Changing a nanobody against the G domain of Era

The target is the G domain of the Escherichia coli GTPase Era: YCGFIAIVGRPNVGKSTLLNKLLGQKISITSRKAQTTRHRIVGIHTEGAYQAIYVDTPGLHMEEKRAINRLMNKAASSSIGDVELVIFVVEGTRWTPDDEMVLNKLREGKAPVILAVNKVDNVQEKADLLPHLQFLASQMNFLDIVPISAETGLNVDTIAAIVRKHLPE

The starting nanobody, numbered sequentially like the target, is: QLQLVESGGGLVQPGGSLRLSCEASGFTSSFGPRYWYRQAPGKQRELVAFISYLGVAVYADSVKGRFTISRDNAKNTVYLQMNSLRPEDTAIYYCAKRGPRPGGADMYWGKGTPVTVSS

Predicted structure:
């Protein structure tokens, strides 16, 4: 099972922290080489028969797909296609114009989108979380909306479980 | 045909309990968050509980500790267990779910199930 998973969001929402938790301290030499060779790949997680290739964009050009498939030493019985799933990371109860720009790009795509609401451990008033989730839910048909803390690992395994379900054979 | 059907509402005394159910039919999967809203007479519809696909739940402050949302993904059904009911919980309760198209913004609603808390 192998596929592209995008992690997107404005700067400083915790994308790198979430990615590091999803990689689970099993740092792959391939992920370091991929970042050195092609800046689109930000990490590779391999567990058993499952391989998630994390990228920083919800869409890849054809030449990027070919380069990544060659780098991954894929047998060409079926090249890895488009991004299978997008993880859109946002920060707590904060919504900025930069978040809106990312959202608008995702509305144009066809990949399913999980909204990861990060830093919920920093929300001082838990009552504020539900109204914010209601606002976020109205913005598009997210595949799921998951409150998380990437720093503590809260609900990150929920994200990982959905990622695994979306990796094609 | 995409459809949400609530059940389990009724008349109950203060301090009592009810369990609401909402079955989604016609959806090709059970992915996505599920919602319970309520609308009291003369008031705006409000979200009272939210649950993610794998069970992460969030509640309105007015119901926290008394209401529990849960889901059965195999039955594409969401539940709301309502304990320690108060007269101010009197409302029509609606379940809701987002549509299946990733780029869309359509919300599907049930017809609602009335709950009356009165002595």
């Amino acid at each position: 099972y192998c596929g592209f998973i995008a992690i997107v969001g404005r700067p400083n929402v915790g994308k790198s922290t979430l990615l590091n938790k999803l990689l689970g301290q099993k740092i792959s030499i391939t992920s370091r080489k991929a970042q050195t060779t092609r800046h689109r790949i930000v990490g590779i997680h391999t567990e058993g028969a499952y391989q998630a290739i994390y990228v920083d964009t919800p869409g890849l050009h054809m030449e990027e797909k070919r380069a990544i498939n060659r780098l991954m030493n894929k047998a060409a019985s079926s090249s890895i296609g488009d991004v299978e799933l997008v993880i859109f990371v946002v920060e707590g109860t904060r919504w900025t114009p930069d978040d809106e720009m990312v959202l608008n790009k995702l509305r144009e795509g066809k990949a399913p989108v999980i909204l990861a609401v990060n830093k919920v451990d920093n929300v001082q008033e838990k009552a504020d979380l539900l109204p914010h989730l209601q606002f976020l839910a109205s913005q598009m048909n997210f595949l799921d909306i998951v409150p998380i803390s990437a720093e503590t690992g809260l609900n990150v395994d929920t994200i990982a479980a959905i990622v695994r379900k979306h990796l094609p054979e | 045909q995409l459809q949400l059907v609530e059940s389990g509402g009724g008349l109950v005394q203060p301090g009592g309990s009810l369990r609401l159910s909402c079955e989604a039919s016609g959806f090709t999967s059970s992915f996505g968050p599920r919602y319970w809203y309520r609308q009291a007479p003369g008031k705006q519809r409000e979200l009272v509980a939210f649950i993610s696909y794998l069970g992460v739940a969030v509640y309105a402050d007015s119901v926290k500790g008394r209401f529990t949302i849960s889901r059965d993904n195999a039955k594409n059904t969401v539940y709301l267990q309502m304990n320690s009911l108060r007269p101010e919980d009197t409302a029509i309760y609606y379940c809701a779910k987002r549509g299946p198209r990733p780029g869309g913004a359509d919300m599907y609603w049930g017809k609602g199930t009335p709950v009356t808390v009165s002595s």

All structures and binding outcomes here are computed predictions, and none has been checked by experiment.

The binder's Gly104, in CDR3, hydrogen bonds through its backbone to target Asn141. Will G104S let the binder engage the target more strongly?

Result: No, less strongly in the prediction, so the starting design remains the current lead. Ser104 adds a bond to Asn141, but binder Arg98, Gly99 and Arg101 lose theirs. The local gain may come at the expense of the surrounding loop.

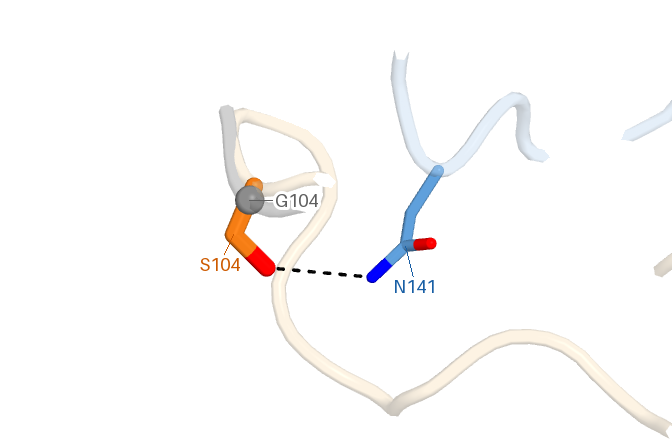
G104S beside target Asn141, with the old side chain gray, the new one orange and target residues blue. Dashes in these pictures mark polar contacts in a single prediction; some don't hold up in repeat predictions, and the text doesn't count them.

The backbone of binder Gly99 also bonds to target Asn141. If we make G99Q, do we lose affinity?

Result: No, predicted affinity is kept, though the change is not carried forward. Gln99 has no lasting contact with the target. Gains elsewhere, including a hydrogen bond from binder Tyr37 to target Gln134, may offset the loss.

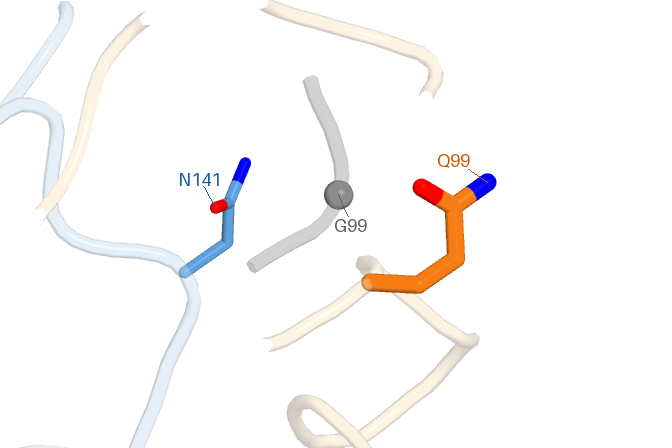
G99Q beside target Asn141.

In CDR1, Phe31 rests against target Leu143, Lys165 and His166. How does F31M alter the way the binder recognises the target?

Result: Predicted recognition improves, and this variant becomes the current lead. Met31 touches only Leu143, while binder Phe50 now reaches target Pro147. A flexible hydrophobic side chain may let the binder settle better, but the contacts give no clear explanation.

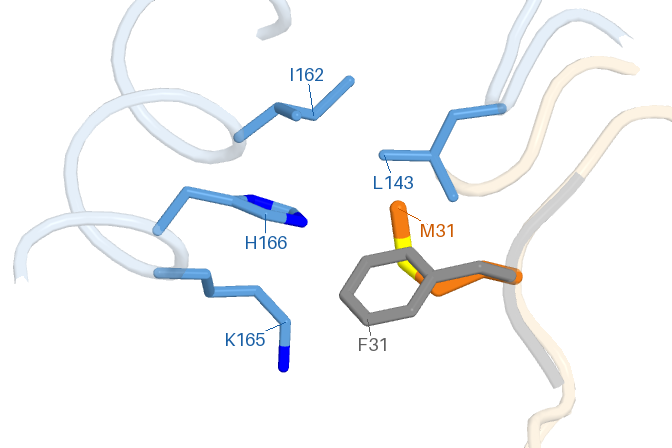
F31M with target Leu143, Ile162, Lys165 and His166.

In the current lead, Gly104 bonds backbone to backbone with target Asn141. If G104Q were made, would you call the variant a stronger or weaker binder?

Result: Stronger, as modelled, and G104Q joins F31M in the current lead. Gln104 keeps the same bond and adds no contact. The benefit may lie in the loop itself, since glutamine allows less backbone freedom than glycine, although serine did not help here in the starting design.

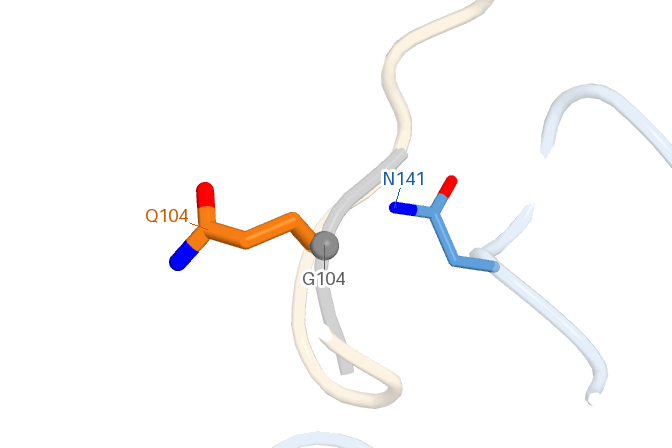
G104Q beside target Asn141.

Binder Leu54 touches target Thr158, and binder Pro102 touches target Pro112. Binder Arg98 lies against target Asn141 and Phe142, bonding to the latter's backbone. Would L54H + R98E + P102F disrupt binding?

Result: No, predicted binding strength looks undisturbed, and the current lead stays. His54 bonds to target Asp144, Phe102 meets target Arg107 and Met140, and Glu98 only grazes the surface. The binder shifts, losing the backbone bond between its Gly32 and target Leu143. Gains and losses may cancel, but the individual effects cannot be separated.

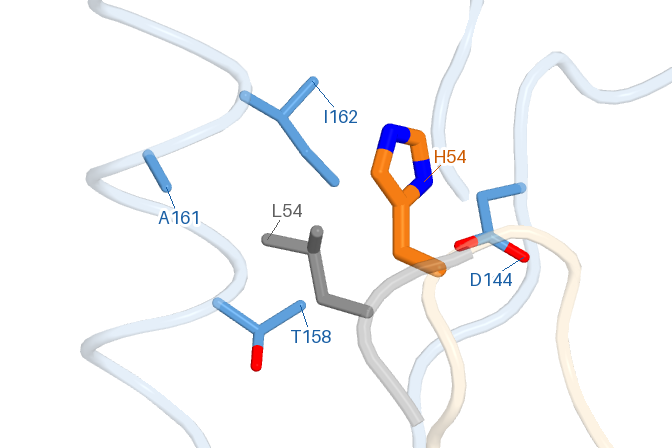
L54H with target Asp144, Thr158, Ala161 and Ile162.

Binder Met31 touches target Leu143, while binder Arg101 and Gln104 bond through their backbones to target Asn141. Will M31F + R101I + Q104S let the binder engage the target more strongly?

Result: No, it is predicted to engage less strongly, and the changes are dropped. Phe31 adds target His166, and Ile101 and Ser104 still bond to Asn141. Elsewhere, binder Pro33 loses target Asp144, binder Leu47 loses target Gln134, and binder Asp61 approaches the like charge of target Glu125. These effects may contribute, but no single change can be blamed.

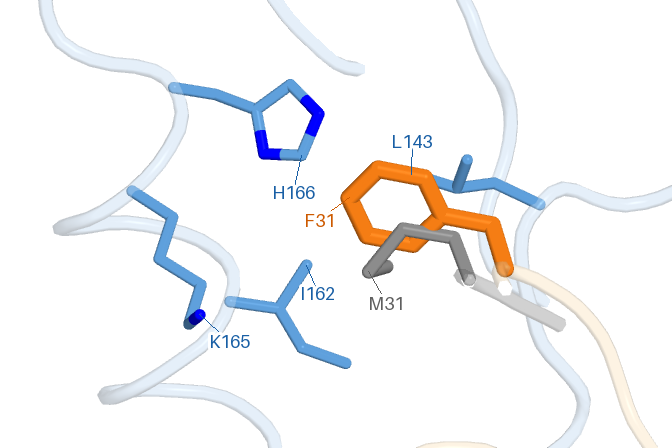
M31F with target Leu143, Ile162, Lys165 and His166.

In CDR2, Val56 sits against target Pro147 and Asn155. If we make V56K, do we lose affinity?

Result: Yes, predicted affinity falls sharply, and valine stays. Lys56 retains both contacts and even hydrogen bonds to Asn155, so the contacts do not explain the fall. One possibility is that a long, charged side chain is costly to fit against this partly nonpolar patch.

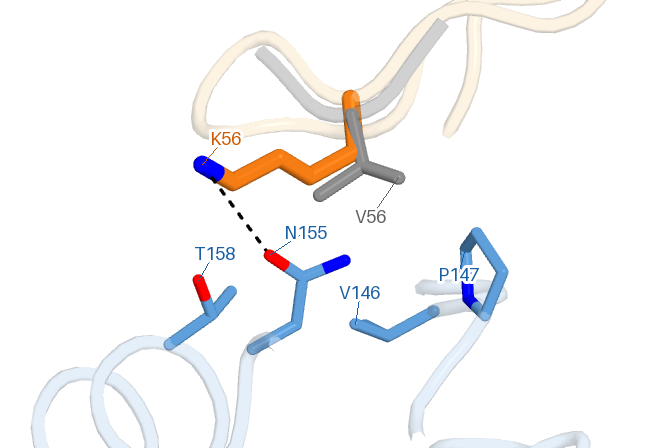
V56K with target Val146, Pro147, Asn155 and Thr158.

The binder's Met31 still touches only target Leu143. How does M31F, on its own, alter recognition of the target?

Result: Predicted recognition is essentially unchanged, and the current lead keeps methionine. Phe31 regains target Lys165 and His166 without evident benefit. Methionine's earlier advantage does not show with binder Gln104 present, which suggests that the preference depends on the rest of the design.

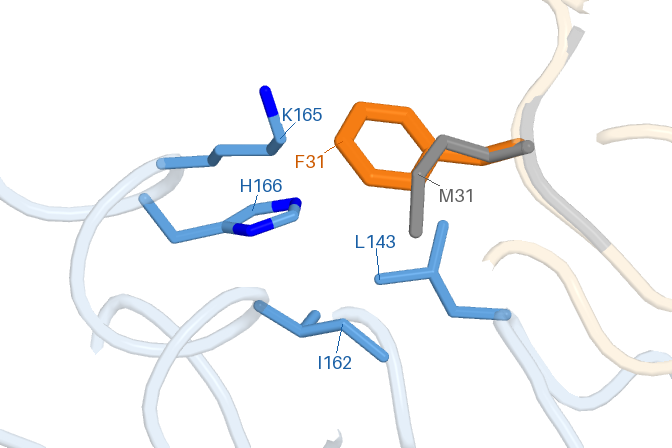
M31F with target Leu143, Ile162, Lys165 and His166.

Pro33, in CDR1, lies against Asp144 and Ile145 on a target strand. With P33M, would you expect a stronger or weaker binder?

Result: Much weaker, by prediction, so proline stays. Met33 keeps those contacts and bonds backbone to backbone with target Leu143. However, the binder shifts: its Met31 and Gly32 let go of Leu143, and its Tyr35 leaves target Ala137. Proline's compact, rigid ring probably holds CDR1 in register with the strand.

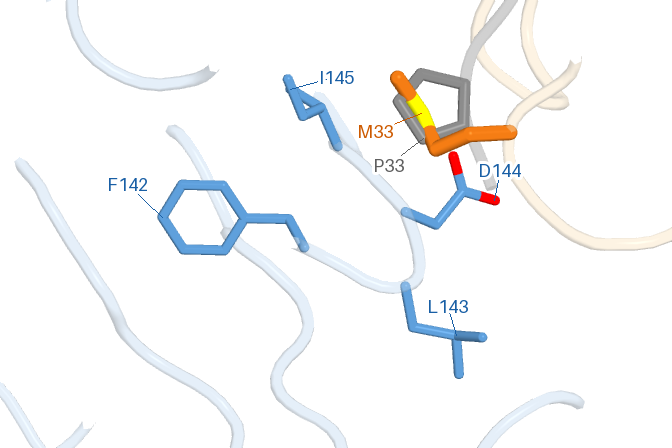
P33M with target Phe142, Leu143, Asp144 and Ile145.

Binder Gln104 meets target Asn141 through its backbone alone. Would Q104A disrupt binding?

Result: No, modelled binding looks undisturbed, and the current lead keeps glutamine. Ala104 makes the same backbone bond. Since a methyl group serves about as well, glutamine's amide is unlikely to be the source of its earlier benefit.

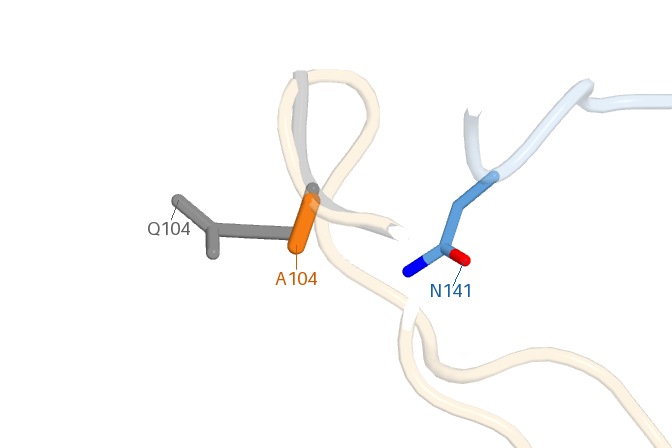
Q104A beside target Asn141.

In CDR3, Arg98 contacts target Asn141 and Phe142, while binder Gly99 and Asp106 hydrogen bond to Asn141. Will R98V + G99N + D106L let the binder engage the target more strongly?

Result: No, computed engagement is weaker, and the variant is set aside. Val98 touches target Ala137, Leu106 touches target Gln134, and Asn99 finds no stable partner. The binder moves, and CDR1 loses contacts with the target strand. Giving up these polar links to Asn141 together probably loosens an anchor that nonpolar contacts cannot replace.

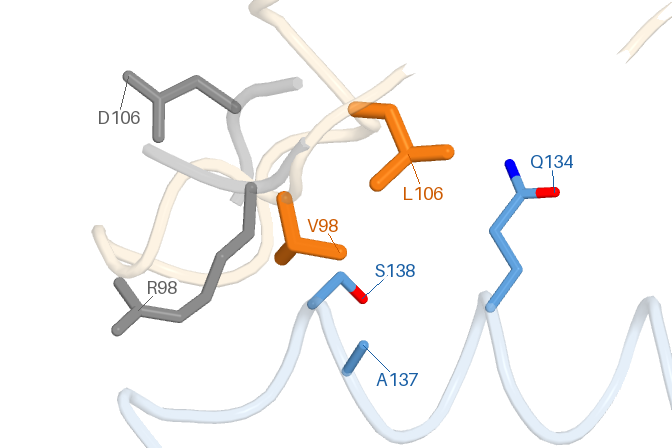
R98V + D106L with target Gln134, Ala137 and Ser138, the old binder overlaid on the new pose.

Binder Ser30 has no lasting target contact, Arg98 lies against target Asn141 and Phe142, and binder Gln104 bonds to the backbone of Asn141. If we make S30D + R98N + Q104S, do we lose affinity?

Result: No, we gain predicted affinity, and all three changes enter the current lead. Asp30 has no steady partner either. Asn98 hydrogen bonds to the backbone of target Ala137, and Ser104 extends the backbone bonding to Asn141. Short polar side chains may suit this loop in combination, but none can take the credit alone, and Ser104 has also appeared in poorer variants.

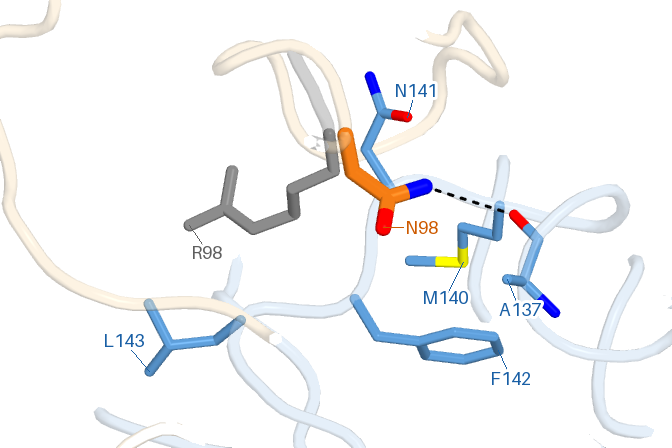
R98N with target Ala137, Met140, Asn141, Phe142 and Leu143.

Binder Gly99 still bonds through its backbone to target Asn141. How does G99W alter recognition of the target?

Result: Predicted recognition worsens greatly, and glycine stays. Trp99 keeps the bond, but binder Pro33 loses target Asp144 and Ile145, and binder Phe50 loses target Pro147. Binder Asp61 also nears the acidic target residues Glu125 and Asp128. Glutamine was tolerated here in the starting design, so the trouble may be tryptophan's bulk unsettling distant contacts.

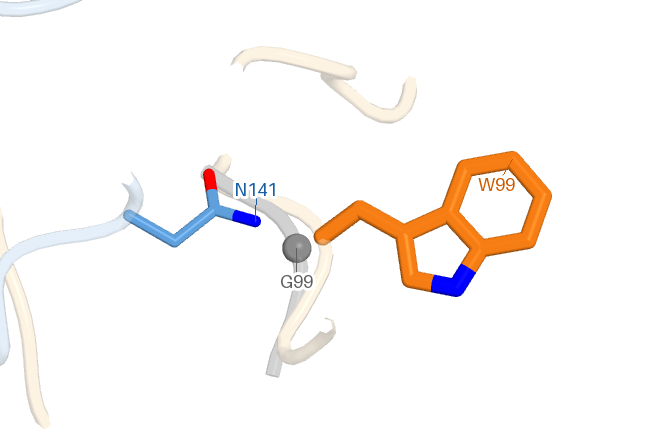
G99W beside target Asn141.

Binder Asp106 bonds to target Asn141 through both backbone and side chain. If D106S were made, would you call the variant stronger or weaker?

Result: Neither; predicted binding is comparable, and aspartate stays. Ser106 makes the same kinds of bonds, suggesting that hydrogen bonding matters more here than negative charge.

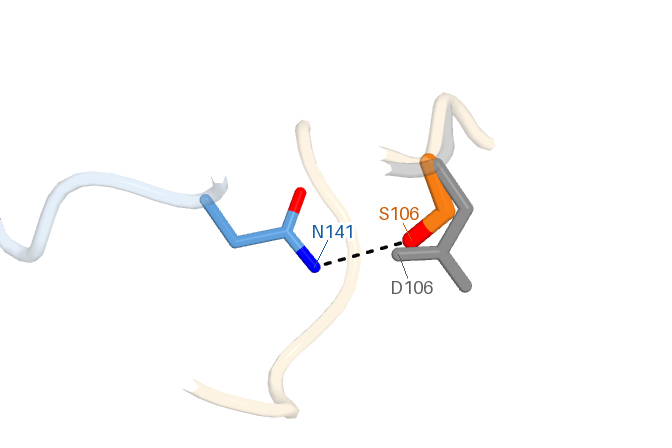
D106S beside target Asn141.

Binder Met31 now touches target Leu143 and Lys165. In CDR2, Phe50 covers target Leu133, Ile145 and Pro147, and binder Val56 meets target Pro147 and Asn155. Would M31F + F50D + V56W disrupt binding?

Result: Yes, predicted binding is severely disrupted, and the current lead stands. Phe31 and Trp56 reach more of the target, but Asp50 only brushes target Leu130 and Leu133. Putting a charge in place of an aromatic ring on this hydrophobic patch is a plausible cause, though neither F50D nor V56W is tested alone.

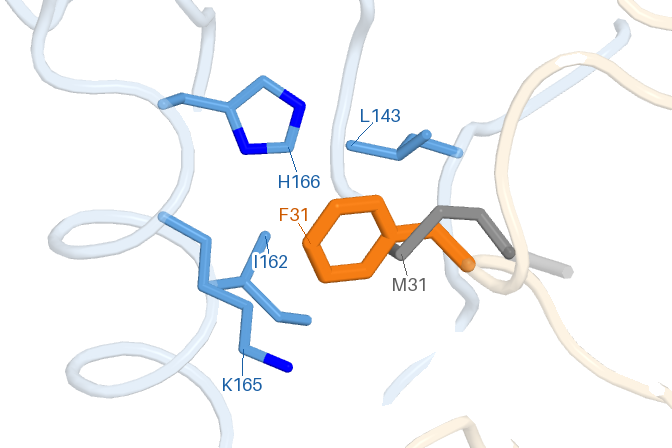
M31F with target Leu143, Ile162, Lys165 and His166.

The best design overall carries S30D + F31M + R98N + G104S and is predicted to bind far better than the start, with a confidently modelled interface. Its sequence is: QLQLVESGGGLVQPGGSLRLSCEASGFTSDMGPRYWYRQAPGKQRELVAFISYLGVAVYADSVKGRFTISRDNAKNTVYLQMNSLRPEDTAIYYCAKNGPRPGSADMYWGKGTPVTVSS

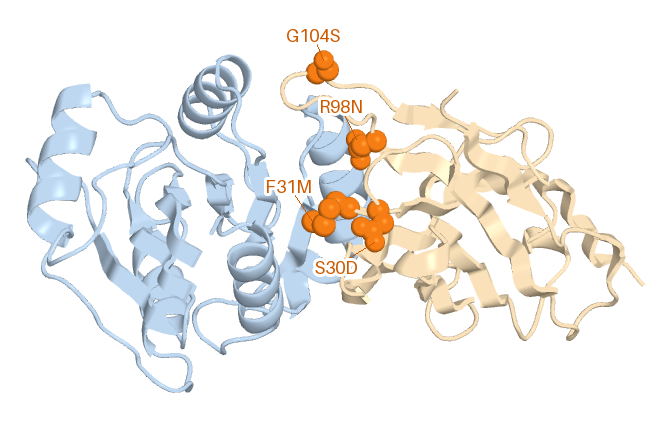
The final complex, with the target pale blue, the binder pale orange and side chains that differ from the start as orange spheres.

The predictions favor a binder that covers the target's hydrophobic patch of Leu129, Leu130, Leu133, Ile145 and Pro147 with nonpolar side chains, here Leu47, Phe50, Val56 and Val58. Along the target stretch from Leu143 to Ile145, they favor backbone bonds from binder Gly32 and Tyr53, a rigid Pro33, and a hydrophobic residue at 31, where methionine matches or beats phenylalanine.

Around target Asn141, they favor a CDR3 that offers hydrogen bonds, largely from the backbone at 99, 101, 104 and 106. Aspartate or serine serves at 106, while the choice at 104 appears to depend on context: the best design pairs Ser104 with Asn98, which bonds to target Ala137. They disfavor lysine at 56, methionine at 33, tryptophan at 99, and combinations that put aspartate at 50 or strip CDR3 of its links to Asn141. An added contact at the changed residue is a poor guide on its own, so judge each change by what happens across the whole interface.